Side-chain swaps in a minibinder against an archaeal winged helix-turn-helix protein

The surface covered by the binder was a largely hydrophobic stretch of β-strand with an open backbone edge, flanked by charged residues. It belonged to the target, an ArnR1-like winged helix-turn-helix domain-containing protein from a Thermoprotei archaeon.

Target sequence, possibly one domain of the protein: MVSRLDAKDGRILYVLKVLKQHGLVRVRESLIHKIFYYITRDKLSVKFDFYDNVKFSYEIRERLEKLCERGYIRRIFLVARLGGVYIPLYSITEKGLEYLERRERLSKKDARIIEKFISKVAKKKSFRE

Starting binder, 63 residues: MKTKEEMKKELIEEASELAKEYPPETDIVAIHTDEKGGIIAGINATEEKLKELAKEFGVKIDL

Predicted starting complex, target first:
Amino acid sequence: MVSRLDAKDGRILYVLKVLKQHGLVRVRESLIHKIFYYITRDKLSVKFDFYDNVKFSYEIRERLEKLCERGYIRRIFLVARLGGVYIPLYSITEKGLEYLERRERLSKKDARIIEKFISKVAKKKSFRE
Amino acid sequence: MKTKEEMKKELIEEASELAKEYPPETDIVAIHTDEKGGIIAGINATEEKLKELAKEFGVKIDL
């Protein structure tokens, strides 16, 4: 039996779950970084460090890689129209959703922060990109 | 729990859902990894493109 993920991994999975609930089933890595960029500083109980200019967290990238390796999320690649460029999209798997339901101990405060922010921005095309 | 065949079917289904959003000739490749190893599936992707992605992400596959 796989042991519990840590609180940061749980928040990443929860963000993907809430995005899926809003119809954003497969998302670019940059959207995940951007969401945490805006909610992590003074809102969430967990903190990610960012390169502010590009809204990028090396820790988030590393955690996404490990979540993929363990089957909680997966990658789907879209080839750009001109060819040769693969654009990875991330989606939560059934294993990831089961983890959230049965093992994740996400605080009500953090869940509300994630839900409220995503519901605010999910329909904004400029943010989703 | 899931066999490789079941997971490959899931990947094709998810790639097919994404393909509905793009022109029919769009190359789409899905990769899943877990403790059992890796599985890759594609829509319109050539065997060469599948091998390239498998190599890049360290996935050993049978095509």

The binder's first strand paired with the target's backbone at Arg75, Phe77 and Val79. Its first helix faced target Arg26, Arg74 and Ile76, and its second covered target Arg75, Phe77 and Tyr86. All structures and binding effects were model predictions, and experiments might show otherwise. Each step made swaps in the parent, the best binder up to that point.

1. Thr26→Ile replaced a first-strand residue that grazed target Leu78. Binding was expected to stay level with the parent, and the swap was set aside. Ile26 packed against that leucine, while binder Asp27 traded contact with target Val79 for a salt bridge to target Arg81. Binder Leu53 lost contact with target Phe77, so gains and losses may have cancelled.

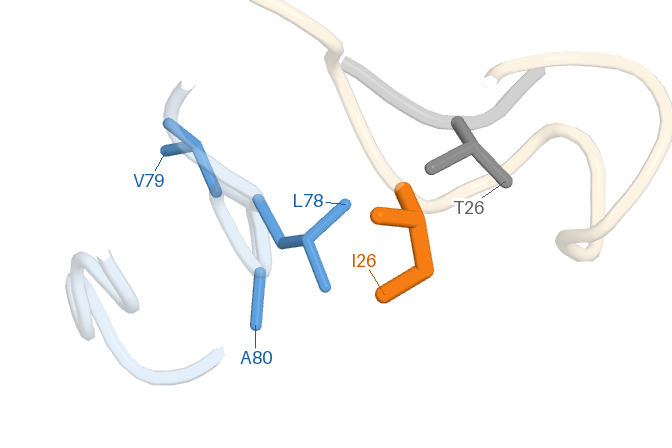
Thr26→Ile near target Leu78, Val79 and Ala80, with the old side chain gray, the new one orange and target residues blue. Here and below, any dashes link polar atoms that lie close in one sampled model; the description keeps to bonds found in a majority of the models.

2. Pro23→Gln altered a loop residue that lightly touched target Arg81. The prediction was a neutral change, and the parent stood. Gln23 made no lasting target contact, suggesting that this position contributed little.

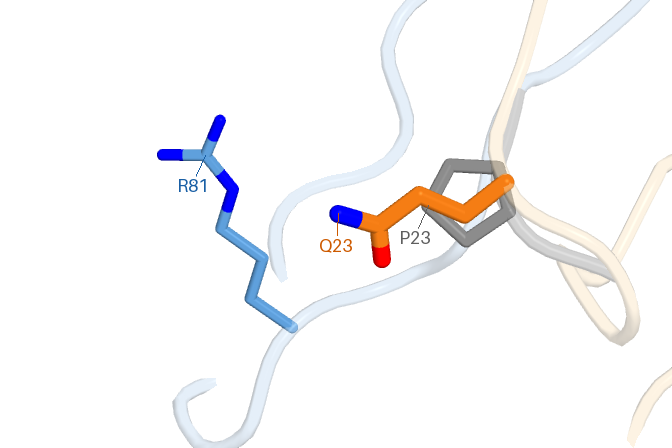
Pro23→Gln beside target Arg81.

3. Glu14→Trp + Ile31→Thr changed the first helix and strand. Glu14 had lain against target Arg26 and Ile76, with a salt bridge to target Arg74 and a hydrogen bond to target Ser91. Ile31 had paired with the backbone of target Arg75 and rested on target Phe77. The swaps were predicted to make binding far weaker and were dropped. Neither new residue could be placed reliably. Lost charge pairing, tryptophan's bulk or reduced hydrophobic cover could each have been responsible.

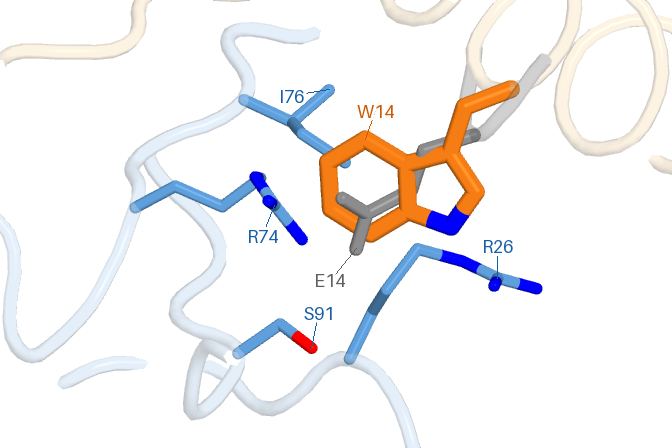
Glu14→Trp among target Arg26, Arg74, Ile76 and Ser91.

4. Tyr22→Gln replaced a loop aromatic that leaned on target Leu78. Binding was expected to increase, and the variant became the parent. Gln22 touched the same leucine, so the ring appeared dispensable, but the contacts did not explain the gain.

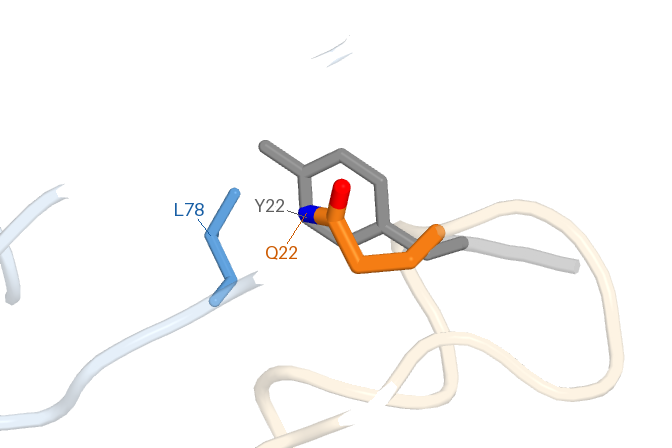
Tyr22→Gln beside target Leu78.

5. Ile28→Trp + Val29→Met enlarged neighboring strand residues. Ile28 had contacted target Leu78, and Val29 had shared a backbone hydrogen bond with target Phe77. The computed result was a large setback, and both swaps were discarded. No dependable bound arrangement emerged, possibly because one or both larger side chains hindered strand pairing.

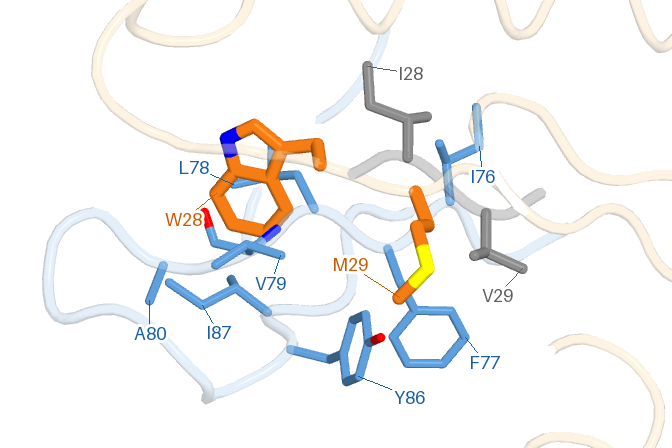
Ile28→Trp + Val29→Met, laid onto the parent's pose near target Ile76, Phe77, Leu78, Val79 and Tyr86.

6. Thr33→Ile changed a strand residue that hydrogen-bonded through its side chain to the backbone of target Cys68, and through its backbone to target Gly71. Modelled binding became far weaker, so threonine stayed. The variant's placement was uncertain. Isoleucine is also β-branched but is larger and lacks a hydroxyl, which suggested that the site needed a small hydrogen-bonding group.

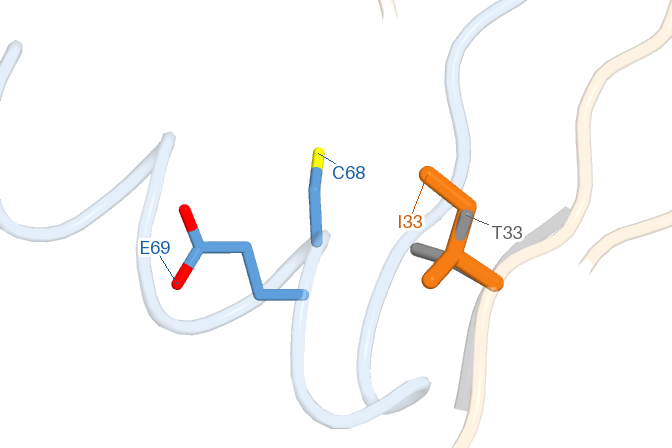
Thr33→Ile, laid onto the parent's pose near target Cys68 and Glu69.

7. Thr33→Asn + Asp34→Glu replaced the same partner of target Cys68 and Gly71, along with a loop residue that skimmed target Glu69, Arg70 and Gly71. Binding was expected to fall sharply, and the parent was retained. The new contacts could not be assigned with confidence. Asparagine may have lacked threonine's hydrogen-bond geometry, although the longer acid could also have contributed.

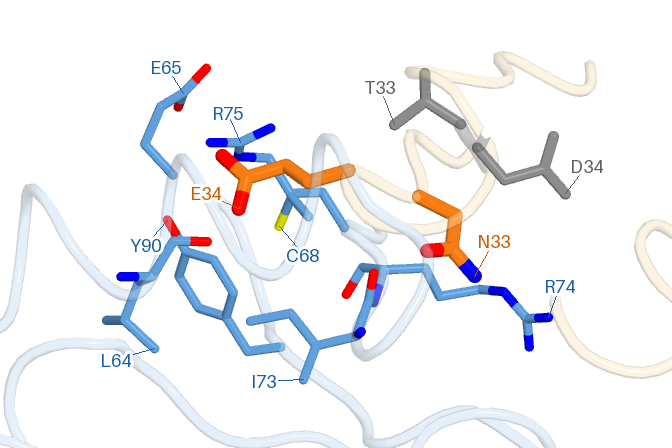
Thr33→Asn + Asp34→Glu, laid onto the parent's pose near target Glu65, Cys68, Arg74 and Arg75.

8. Phe57→Tyr + Lys60→Glu altered a second-helix residue lying against target Arg75 and Phe77, and a loop residue with no persistent target contact. The prediction was an improvement, and both swaps were carried forward. Tyr57 kept the same partners, and Glu60 gained none. The added hydroxyl or the more negative charge may have suited this arginine-rich surface, but their effects were not separated.

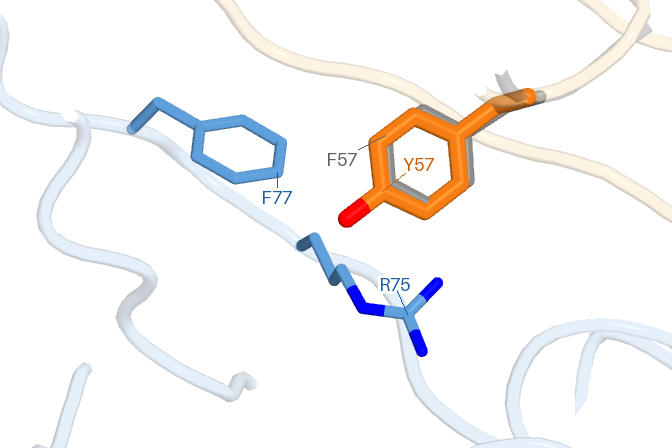
Phe57→Tyr beside target Arg75 and Phe77.

9. Thr26→Ile returned in the updated parent, where the threonine brushed target Leu78 and Val79. The swap was predicted to tighten binding and was kept. Ile26 settled against target Leu78, and binder Glu25 gained a backbone hydrogen bond to target Arg81, while binder Asp27 lost its packing with target Val79. Unlike in step 1, backbone pairing lengthened and no loss at target Phe77 appeared, which may explain why the same swap fared differently.

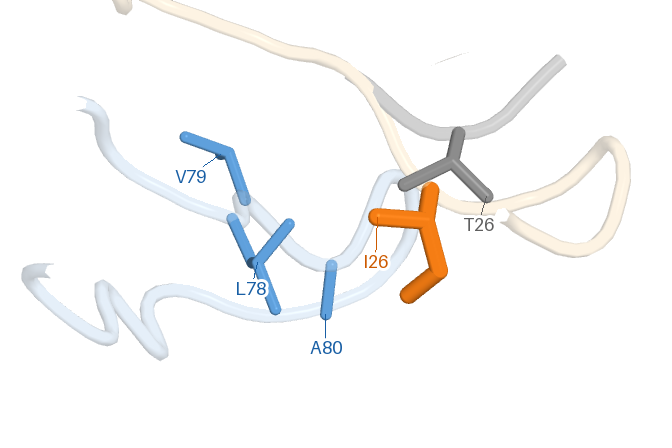
Thr26→Ile near target Leu78, Val79 and Ala80.

10. Lys2→Arg changed a residue near the binder's N-terminus that formed a salt bridge with target Glu94. Expected binding remained about level, and lysine was retained. Arg2 only grazed the glutamate, implying that this peripheral bridge mattered little.

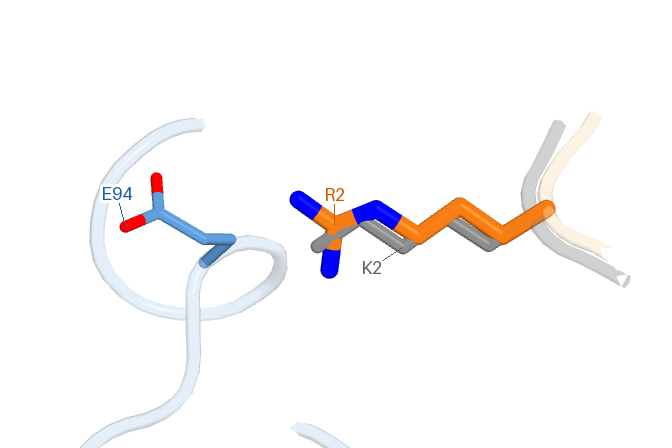
Lys2→Arg beside target Glu94.

11. Glu17→Tyr replaced a first-helix residue in marginal contact with target Arg26. The change was computed to be neutral and was not adopted. Tyr17 engaged the arginine no more closely, and binder Leu18 lost its packing against target Ile76. The position probably lay too near the rim for a ring to help.

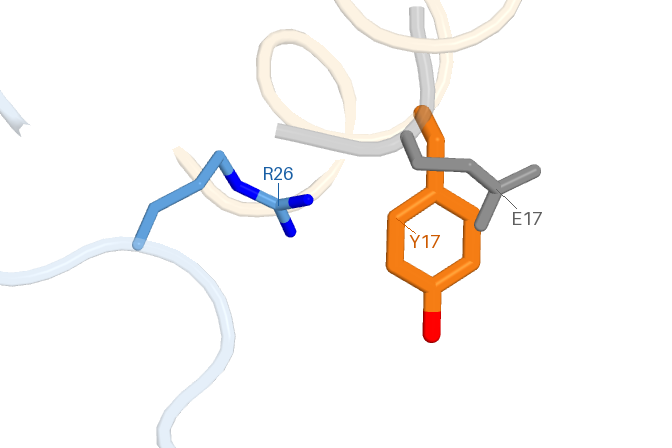
Glu17→Tyr beside target Arg26.

12. Leu11→Ile + Ala30→Arg changed a first-helix residue resting on target Arg74 and a strand residue resting on target Ile76. Together they were predicted to weaken binding greatly, and neither was kept. The bound geometry was unresolved. A long, charged arginine probably fitted poorly where a methyl group had met a hydrophobic surface, though the helix swap could not be excluded as a cause.

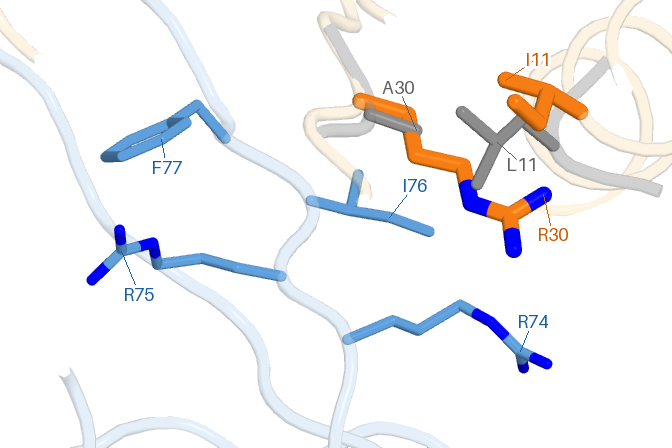
Leu11→Ile + Ala30→Arg near target Arg74, Arg75, Ile76 and Phe77.

13. Ile28→Thr + Ile31→Ala shrank two strand residues. In this parent, Ile28 only skirted target Ile76, Phe77 and Leu78, whereas Ile31 covered target Phe77 and paired with the backbone of target Arg75. Binding was expected to decrease steeply, and the parent stood. No reliable placement was found. As in step 3, removing Ile31 may have uncovered the target's ring, but neither step changed it alone.

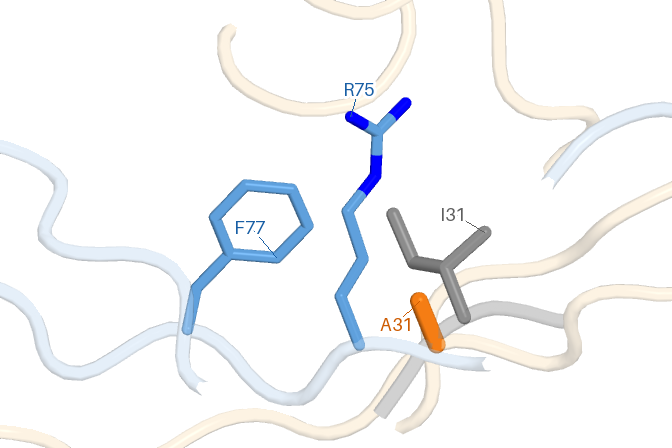
Ile31→Ala beside target Arg75 and Phe77.

14. Glu25→Arg + Asp34→Glu altered the loops at either end of the first strand. Glu25 had a backbone hydrogen bond to target Arg81, and Asp34 lay at the fringe of target Glu69, Arg70 and Gly71. The prediction was a major setback, and the pair was dropped. Neither new residue had a well-defined position. Arg25 may have been repelled by target Arg81. Alternatively, Asp34→Glu, shared with step 7, may have disturbed its loop.

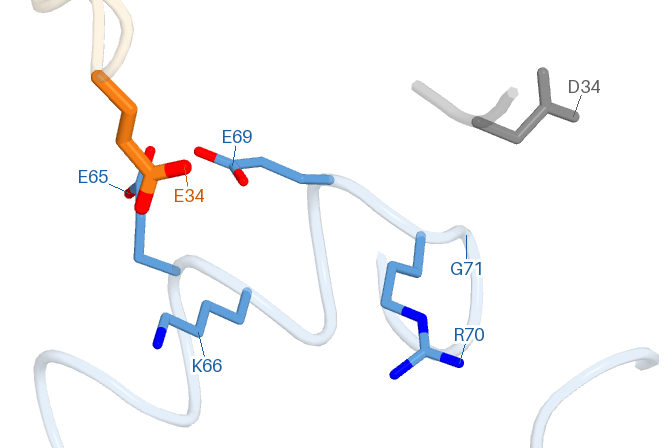
Asp34→Glu, laid onto the parent's pose near target Glu65, Lys66, Glu69, Arg70 and Gly71.

15. Ile26→Leu + Leu53→Ala changed a strand contact with target Leu78 and a second-helix contact with target Phe77 and Tyr86. Modelled binding was much weaker, and the swaps were rejected. Leu26 shifted to target Ala80, Ala53 scarcely reached target Tyr86, and binder Leu11 lost its packing with target Arg74. Reduced hydrophobic contact at either or both swapped sites was the likely cause.

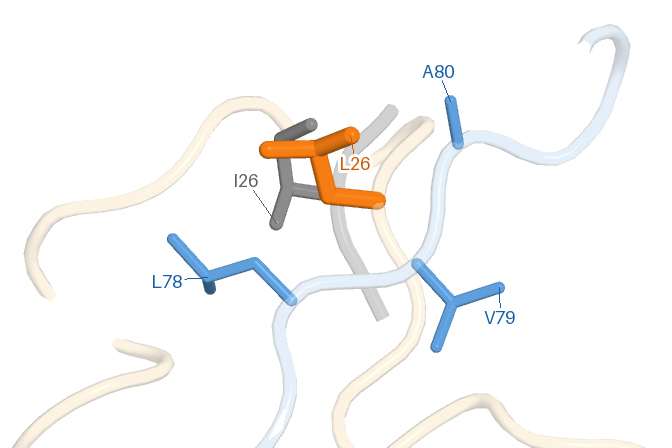
Ile26→Leu near target Leu78, Val79 and Ala80.

16. Glu25→Gln + Val29→Ile changed loop and strand residues whose backbones bonded to target Arg81 and Phe77, respectively. Binding was expected to rise above the parent's, and both swaps were adopted. The backbone bonds persisted, and Ile29 added packing against target Val79. Its extra carbon may have filled a gap while preserving strand-friendly β-branching, which the methionine of step 5 lacked. Neither swap was tested alone.

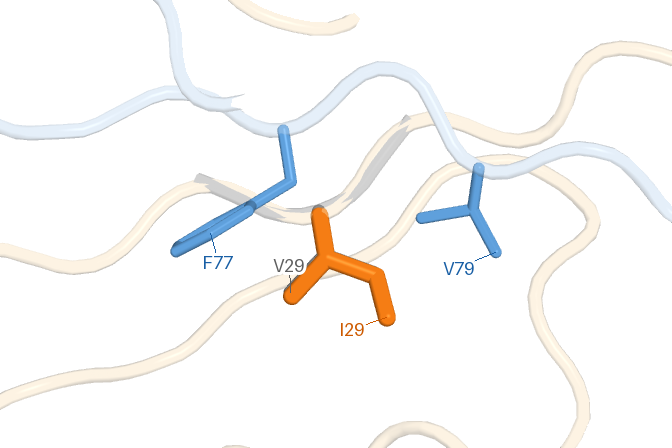
Val29→Ile beside target Phe77 and Val79.

The best design was the product of step 16: MKTKEEMKKELIEEASELAKEQPPQIDIIAIHTDEKGGIIAGINATEEKLKELAKEYGVEIDL

It carried Tyr22→Gln + Glu25→Gln + Thr26→Ile + Val29→Ile + Phe57→Tyr + Lys60→Glu. Its interface was modelled with confidence, and its predicted binding was far better than that of the starting binder.

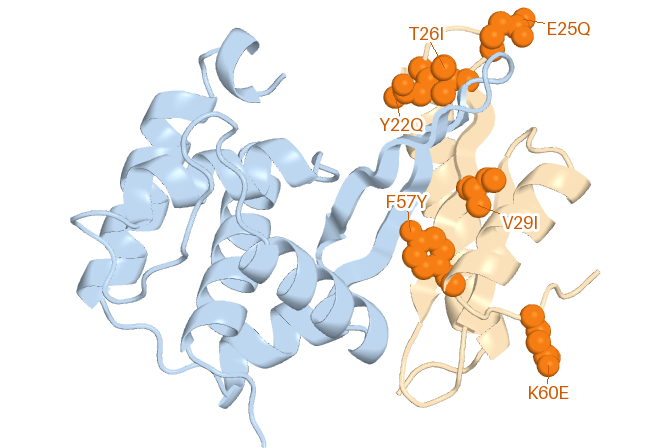
The final complex, with the target pale blue, the binder pale orange and side chains that differ from the start as orange spheres.

Overall, the predictions favored a binder whose residues 25 to 33 followed the target's open backbone edge. The preferred side chains were isoleucines at 26, 29 and 31, against target Leu78, Val79 and Phe77 respectively, with a small alanine at 30 and threonine's hydroxyl at 33. On the flanks, the best binder kept glutamates at 10, 14 and 21 facing the target's arginines, leucines at 11, 18 and 53, and an aromatic ring at 57. Glutamine was favored over tyrosine at binder position 22, while the swaps at 2, 17 and 23 made little difference. The clearest thing to avoid was a hydrophobic replacement for binder Thr33. On the less certain evidence of paired swaps, the predictions also disfavored binders with tryptophan at 14 or 28, arginine at 25 or 30, glutamate at 34, or smaller side chains at 31 and 53.